User: A phenylalanine sits on a strand in the site I'm studying, on a Bifidobacterium IrrE N-terminal-like domain-containing protein.

The target sequence: MADKGPRLLDGLMSTMTYGQMRCYTDTLDVTISSALLPEGMTGFYDEATRTILIDRRLTYCQKRCTLVHELIHWQHADTTRSGVYGSRIENRARRETALKLVDPIEYQTAETIYEGDPYQIACELDVTLQIIQDYQRILDTNHSHYNATR

The starting minibinder, 70 residues long: HMTLRQIFESALESVEKGGKFSFLSFNGSGTSTAKSADPEVRRMAKLLADALKASIAALRKLEAKTGIPA

Predicted structure:
Amino acid sequence: MADKGPRLLDGLMSTMTYGQMRCYTDTLDVTISSALLPEGMTGFYDEATRTILIDRRLTYCQKRCTLVHELIHWQHADTTRSGVYGSRIENRARRETALKLVDPIEYQTAETIYEGDPYQIACELDVTLQIIQDYQRILDTNHSHYNATR
Amino acid sequence: HMTLRQIFESALESVEKGGKFSFLSFNGSGTSTAKSADPEVRRMAKLLADALKASIAALRKLEAKTGIPA
Repeated sequence: MADKGPRLLDGLMSTMTYGQMRCYTDTLDVTISSALLPEGMTGFYDEATRTILIDRRLTYCQKRCTLVHELIHWQHADTTRSGVYGSRIENRARRETALKLVDPIEYQTAETIYEGDPYQIACELDVTLQIIQDYQRILDTNHSHYNATR
Repeated sequence: HMTLRQIFESALESVEKGGKFSFLSFNGSGTSTAKSADPEVRRMAKLLADALKASIAALRKLEAKTGIPA
């Protein structure tokens, strides 16, 4: 079984707290637990047991973002059979995580207020800096394609 | 129904046998395969295995102290 289904995470909302997300995941065929992971590691997904581990020391903001990232791996039944394929998998997960956690209307408002400062926008939207940087990269890619055609 | 210790033991087996897992870190992320992978991925896998072993040992101690399966 390669894919759990593209709509299984549609009920997961960017406005949910970490606790609300954990409640939502009780409906999914995945096991989620806290653990003390190695220094610098925030999350871990194991396809063989369909298990997500989230580092116990993270803030709730970091846990929200990490949980969504690992759920996207679970959703796609991501495997580690190829290094080249692994790199593409992770890039997709980062893009989908940013798109899942960032409401475009809330982002536009925060971007205007904070003049594009990714740190202040991240604080406002209750996501990690990495999520906003990834989101801005998606927007810049679209803008660069427009500029490159002129 | 698996206890937390059993979950960690299964994850440890997967990590040690070069099974199917992925990880996320502050400076990046990675995946592993059943075959040999990037030396950095192998290093992170060893660190993860050691952390899981420590967690399993702690759960076994709690189980022995309380008499309740962990």

How are its variants judged?

Expert: Each is compared with the current lead, the best design so far. All structures and outcomes come from computer prediction, not measurement.

User: The first round puts F8Y in the binder's first helix and L48F in its second. I claim this variant binds better than the start. Agree or disagree?

Expert: Disagree; it is predicted to bind worse. Neither design can be placed reliably on the target, so contacts offer no explanation.

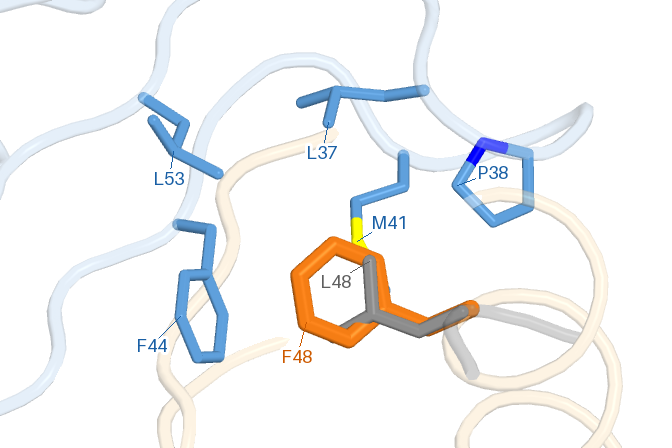
L48F near target L37, P38, M41 and F44, with the old side chain gray, the new one orange and target residues blue. Only one of the repeated predictions is pictured each time, with dashes for its possible hydrogen bonds; a bond that most other predictions lack is treated as absent in the text.

User: Do A11T and L48R, in those same helices, weaken binding?

Expert: Yes, in the prediction they do. The binding position is still uncertain, leaving the cause unclear. The start remains the current lead.

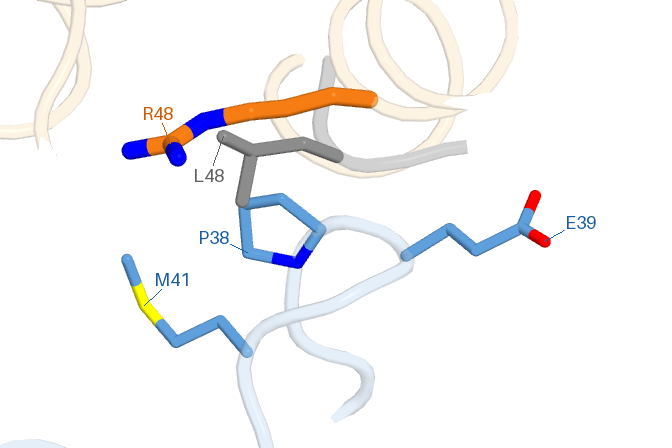
L48R near target P38, E39 and M41, with the old binder laid onto the new pose.

User: Is A11V alone an upgrade or a downgrade?

Expert: A large predicted upgrade, and it becomes the current lead. The binder now settles into a definite position, with V11 against target F44 and T51. Valine probably fills a nonpolar space that alanine cannot. The similarly shaped threonine is more polar, though it was only tried alongside L48R.

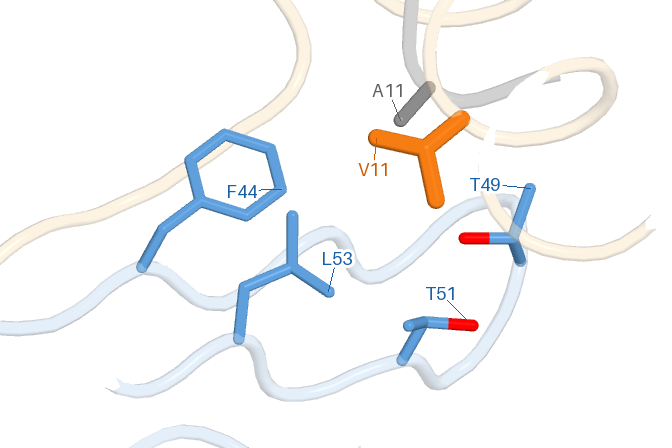
A11V beside target F44, T49, T51 and L53.

User: Binder F23, on the first strand, rests on target M41. Would F23T be a gain or a loss?

Expert: A large computed loss, and the binder no longer docks convincingly. A small polar side chain likely cannot replace the ring's broad contact with methionine, so F23 stays.

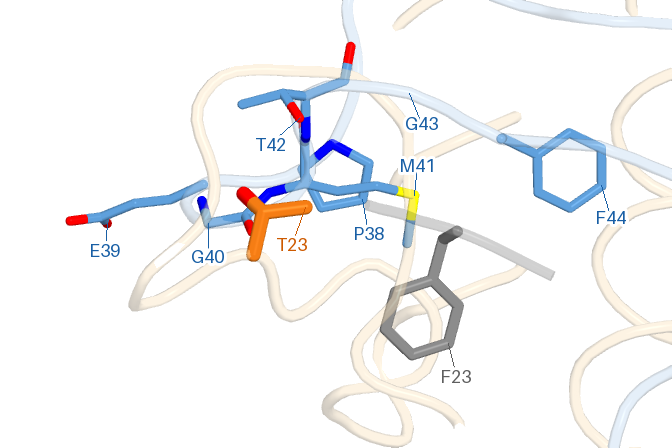
F23T near target G40, M41 and T42, with the variant laid onto the earlier pose.

User: Binder S22 pairs its backbone with target Y45 and touches H73, while binder F26, in a loop, meets target T42, Q62 and T128. I claim S22T with F26K beats the current lead. Agree?

Expert: Disagree; predicted binding is about equal, so neither is kept. T22 retains the backbone bond but leaves target H73, and K26 trades the ring's packing for a backbone bond to target G40. Backbone pairing may matter more here than side chains.

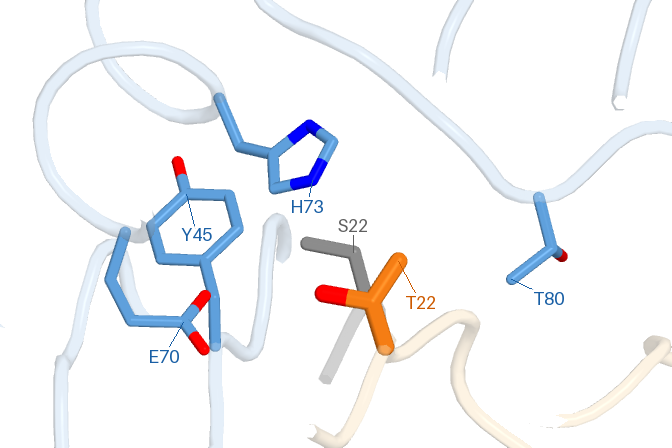
S22T among target Y45, E70, H73 and T80.

User: On the binder's first strand, F21 contacts target F44 and D46. Binder L48 contacts target P38, M41 and F44. Does F21T with L48V weaken binding?

Expert: Yes, severely, according to the model, and no reliable placement remains. Shrinking both side chains plausibly uncovers target F44, but neither mutation can be blamed alone.

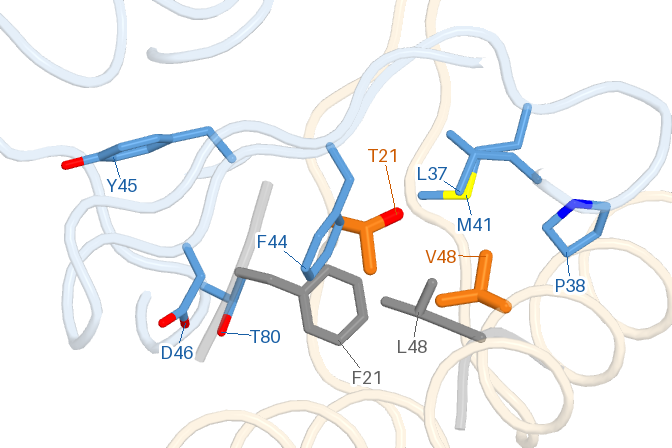
L48V and F21T around target P38, M41, F44 and D46.

User: Binder L24 bonds through its backbone to target T42 and G43 and leans on T66 and H69. Binder D38, in a loop, has no lasting contact. Is L24I with D38N an upgrade or a downgrade?

Expert: Neither; a predicted sideways move, leaving the lead unchanged. I24 keeps those contacts and adds target E70, while N38 stays free. Binder S22 and S29 gain target E70 and E90 respectively, and binder F26 shifts from target Q62 to G40. The preserved strand pairing may be what counts.

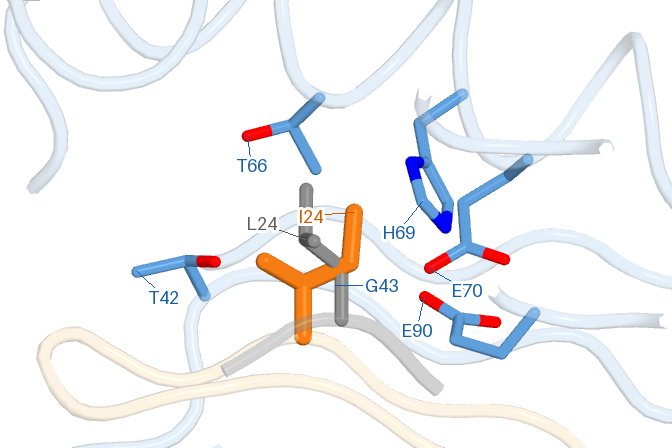
L24I beside target T42, G43, T66, H69 and E70.

User: Back to the binder pair touching target F44: would F21V with L48I be a gain or a loss?

Expert: Neither one, as modelled, so the lead stands. V21 still meets target F44 and D46, and I48 keeps target M41 and F44 but loses P38. Binder V15 also slips off F44. Compared with the threonine and valine pair, this one perhaps retains just enough nonpolar surface.

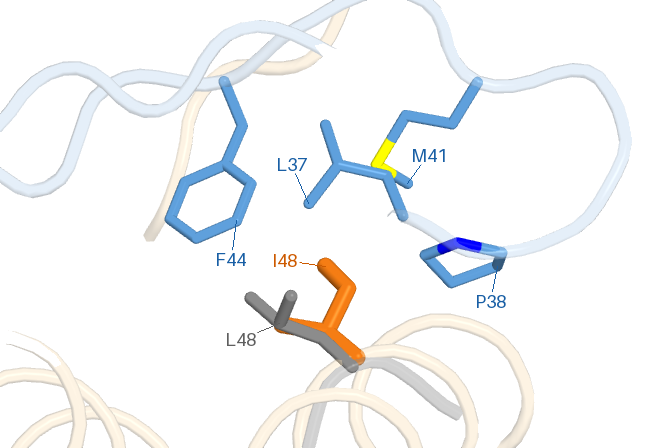
L48I beside target L37, P38, M41 and F44.

User: Binder L4, in the first helix, grazes target S33 and S34, and binder K35, in a loop, grazes target G83. My claim is that L4K with K35E binds better. Agree or disagree?

Expert: Agree, it is predicted to bind better, and both join A11V in the current lead. K4 hydrogen-bonds to target S34, while E35 has no stable partner. Binder I7 gains target S33, and binder F26 moves from target Q62 to G40. The new hydrogen bond may help, but this round doesn't separate the mutations.

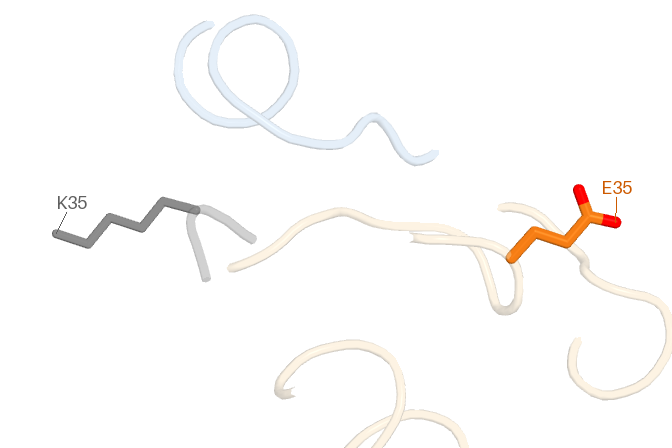
K35E with the old binder laid onto the new pose and no target residue near enough to draw.

User: Binder L24 still lies against target T66 and H69, and binder L47, in the second helix, against target P38. Does L24S with L47D weaken binding?

Expert: No, computed binding looks unaffected, and the lead keeps both leucines. S24 preserves the backbone bonds and swaps its old packing for contact with target G43 and a hydrogen bond to E70, which may compensate. D47 still touches target P38.

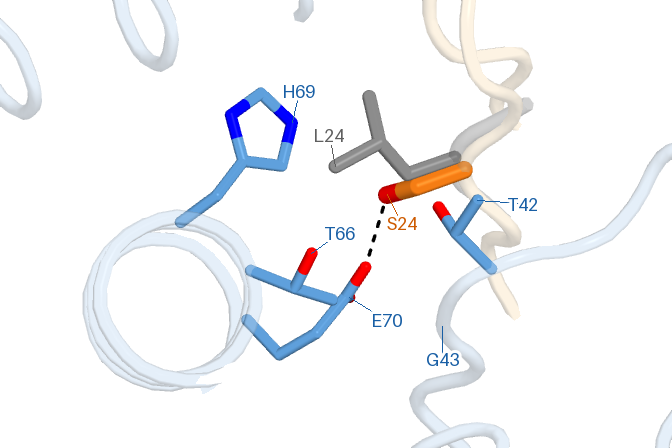
L24S among target T42, G43, T66, H69 and E70.

User: Binder S32, on the second strand, brushes target T80 and R81, and binder L48 covers target P38, M41 and F44. Is S32G with L48M an upgrade or a downgrade?

Expert: A predicted upgrade, and both enter the current lead. G32 only skims target T80 and G83. M48 keeps target P38 and F44 and exchanges M41 for L37. Elsewhere, binder V11 replaces F21 against target D46, binder S22 touches target H73, and binder S29 hydrogen-bonds to target E90. Flexible methionine may fit the patch better, or glycine may let the strand settle.

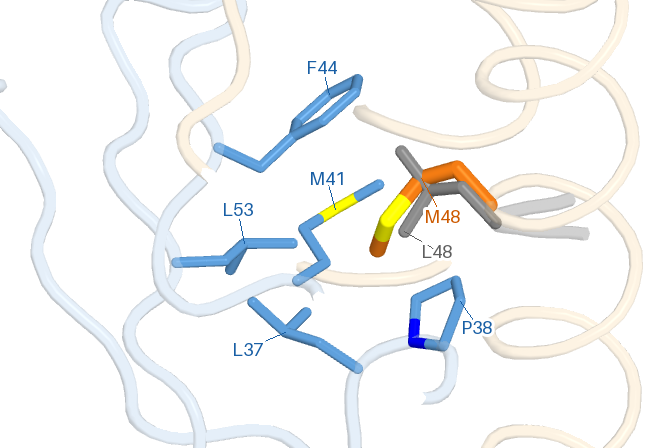
L48M beside target L37, P38, M41 and F44.

User: Binder G30, also on the second strand, makes faint contact with target Y85 and E90. Would G30F be a gain or a loss?

Expert: A loss in the model, so glycine stays. F30 finds no consistent contact, and binder L24 loses target T66. The bulky ring may disturb how the strands sit.

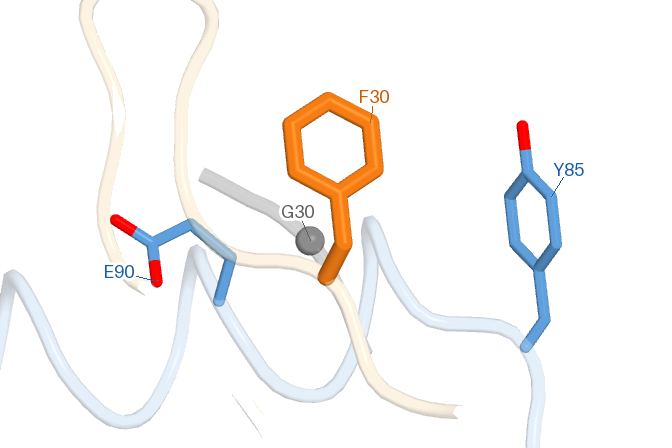
G30F near target Y85 and E90.

User: Binder M48 now meets target L37, P38 and F44. I claim M48H makes a better binder. Agree or disagree?

Expert: Disagree; expected binding is about equal, and methionine stays. H48 touches only target F44, suggesting that the L37 and P38 contacts are dispensable here.

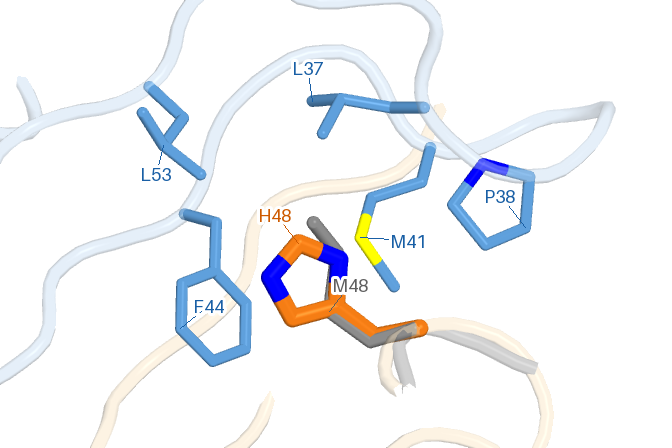
M48H near target L37, P38, M41 and F44.

User: Binder T31, on the second strand, lightly touches target T79, T80, G83, V84 and G86. Does T31H weaken binding?

Expert: Yes, it is predicted to, so it is dropped. H31 hydrogen-bonds to the backbone of target R81 and S82 and presses against both and G86. Those added contacts don't explain the loss, though crowding of this loop might.

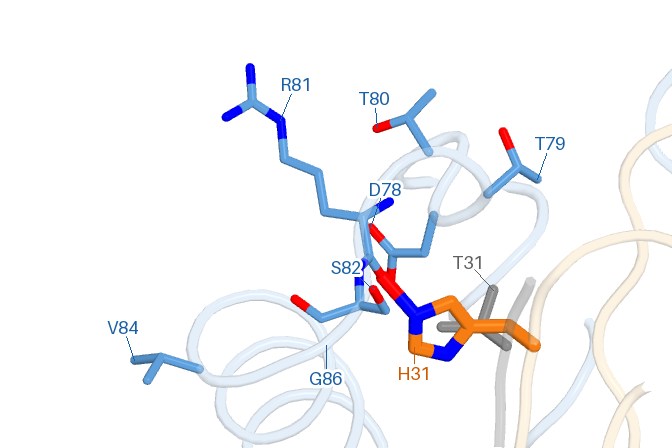
T31H beside target T80, R81, S82 and G86.

User: Binder S25, on the first strand, just reaches target G40, M41 and T42, while binder A37, in a loop, has no regular partner. Is S25T with A37K an upgrade or a downgrade?

Expert: Neither; the prediction is level, and the lead holds. T25 nestles against target G40, binder F26 gains target L58, and K37 stays unengaged. These changes seem too peripheral to matter.

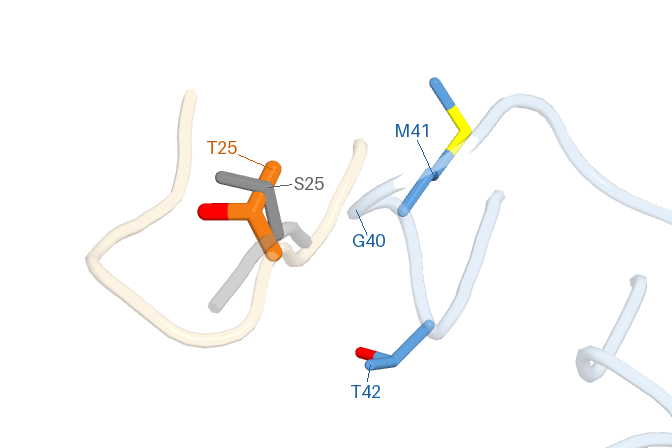
S25T beside target G40, M41 and T42.

User: Binder F8 rests on target A35 and L53. Binder F26 lies against target G40 and T42, with a backbone bond to G40. Would F8G with F26T be a gain or a loss?

Expert: Neither one, by prediction, so the lead is unchanged. G8 loses contact, and T26 keeps only the backbone bond. Both rings appear to contribute less than their size suggests.

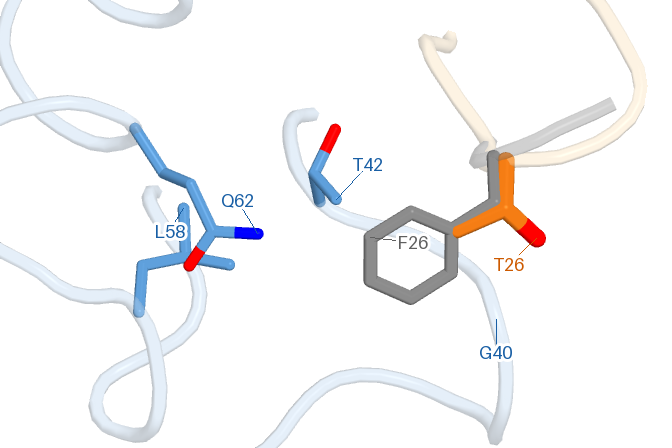
F26T near target G40, T42, L58 and Q62.

User: Which design comes out best overall?

Expert: The one carrying L4K, A11V, S32G, K35E and L48M. It has a confidently modelled interface and is predicted to bind far better than the start.

Its sequence: HMTKRQIFESVLESVEKGGKFSFLSFNGSGTGTAESADPEVRRMAKLMADALKASIAALRKLEAKTGIPA

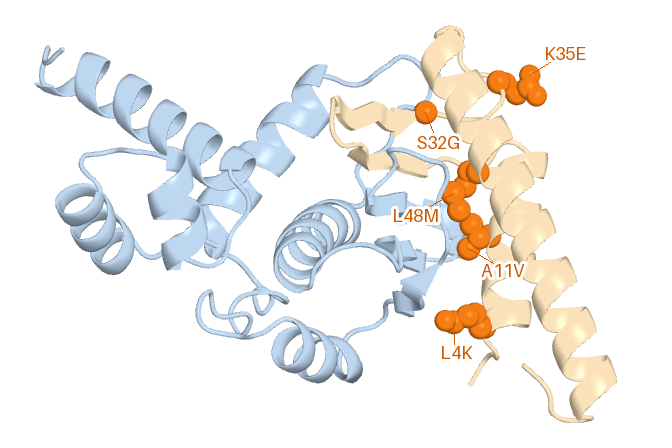
The whole final complex, with the target pale blue, the binder pale orange and side chains that differ from the start as orange spheres.

User: What does this target want from a binder?

Expert: The predictions favor nonpolar cover over target F44 and M41. On the binder, the clearest cases are valine at 11 and phenylalanine at 23. Position 21 suits phenylalanine, or valine when paired with I48. Position 48 accepts methionine, leucine, isoleucine or histidine, all of which reach target F44.

They also favor backbone pairing from binder positions 20, 22, 24 and 26 along target G40 to E47, with some freedom of side chain at the latter three. Binder K4 with E35, and G32 with M48, are supported only as pairs.

They argue against threonine at binder position 23, T21 combined with V48, and bulky rings at 30 or 31. Extra contacts alone are no guarantee of better predicted binding.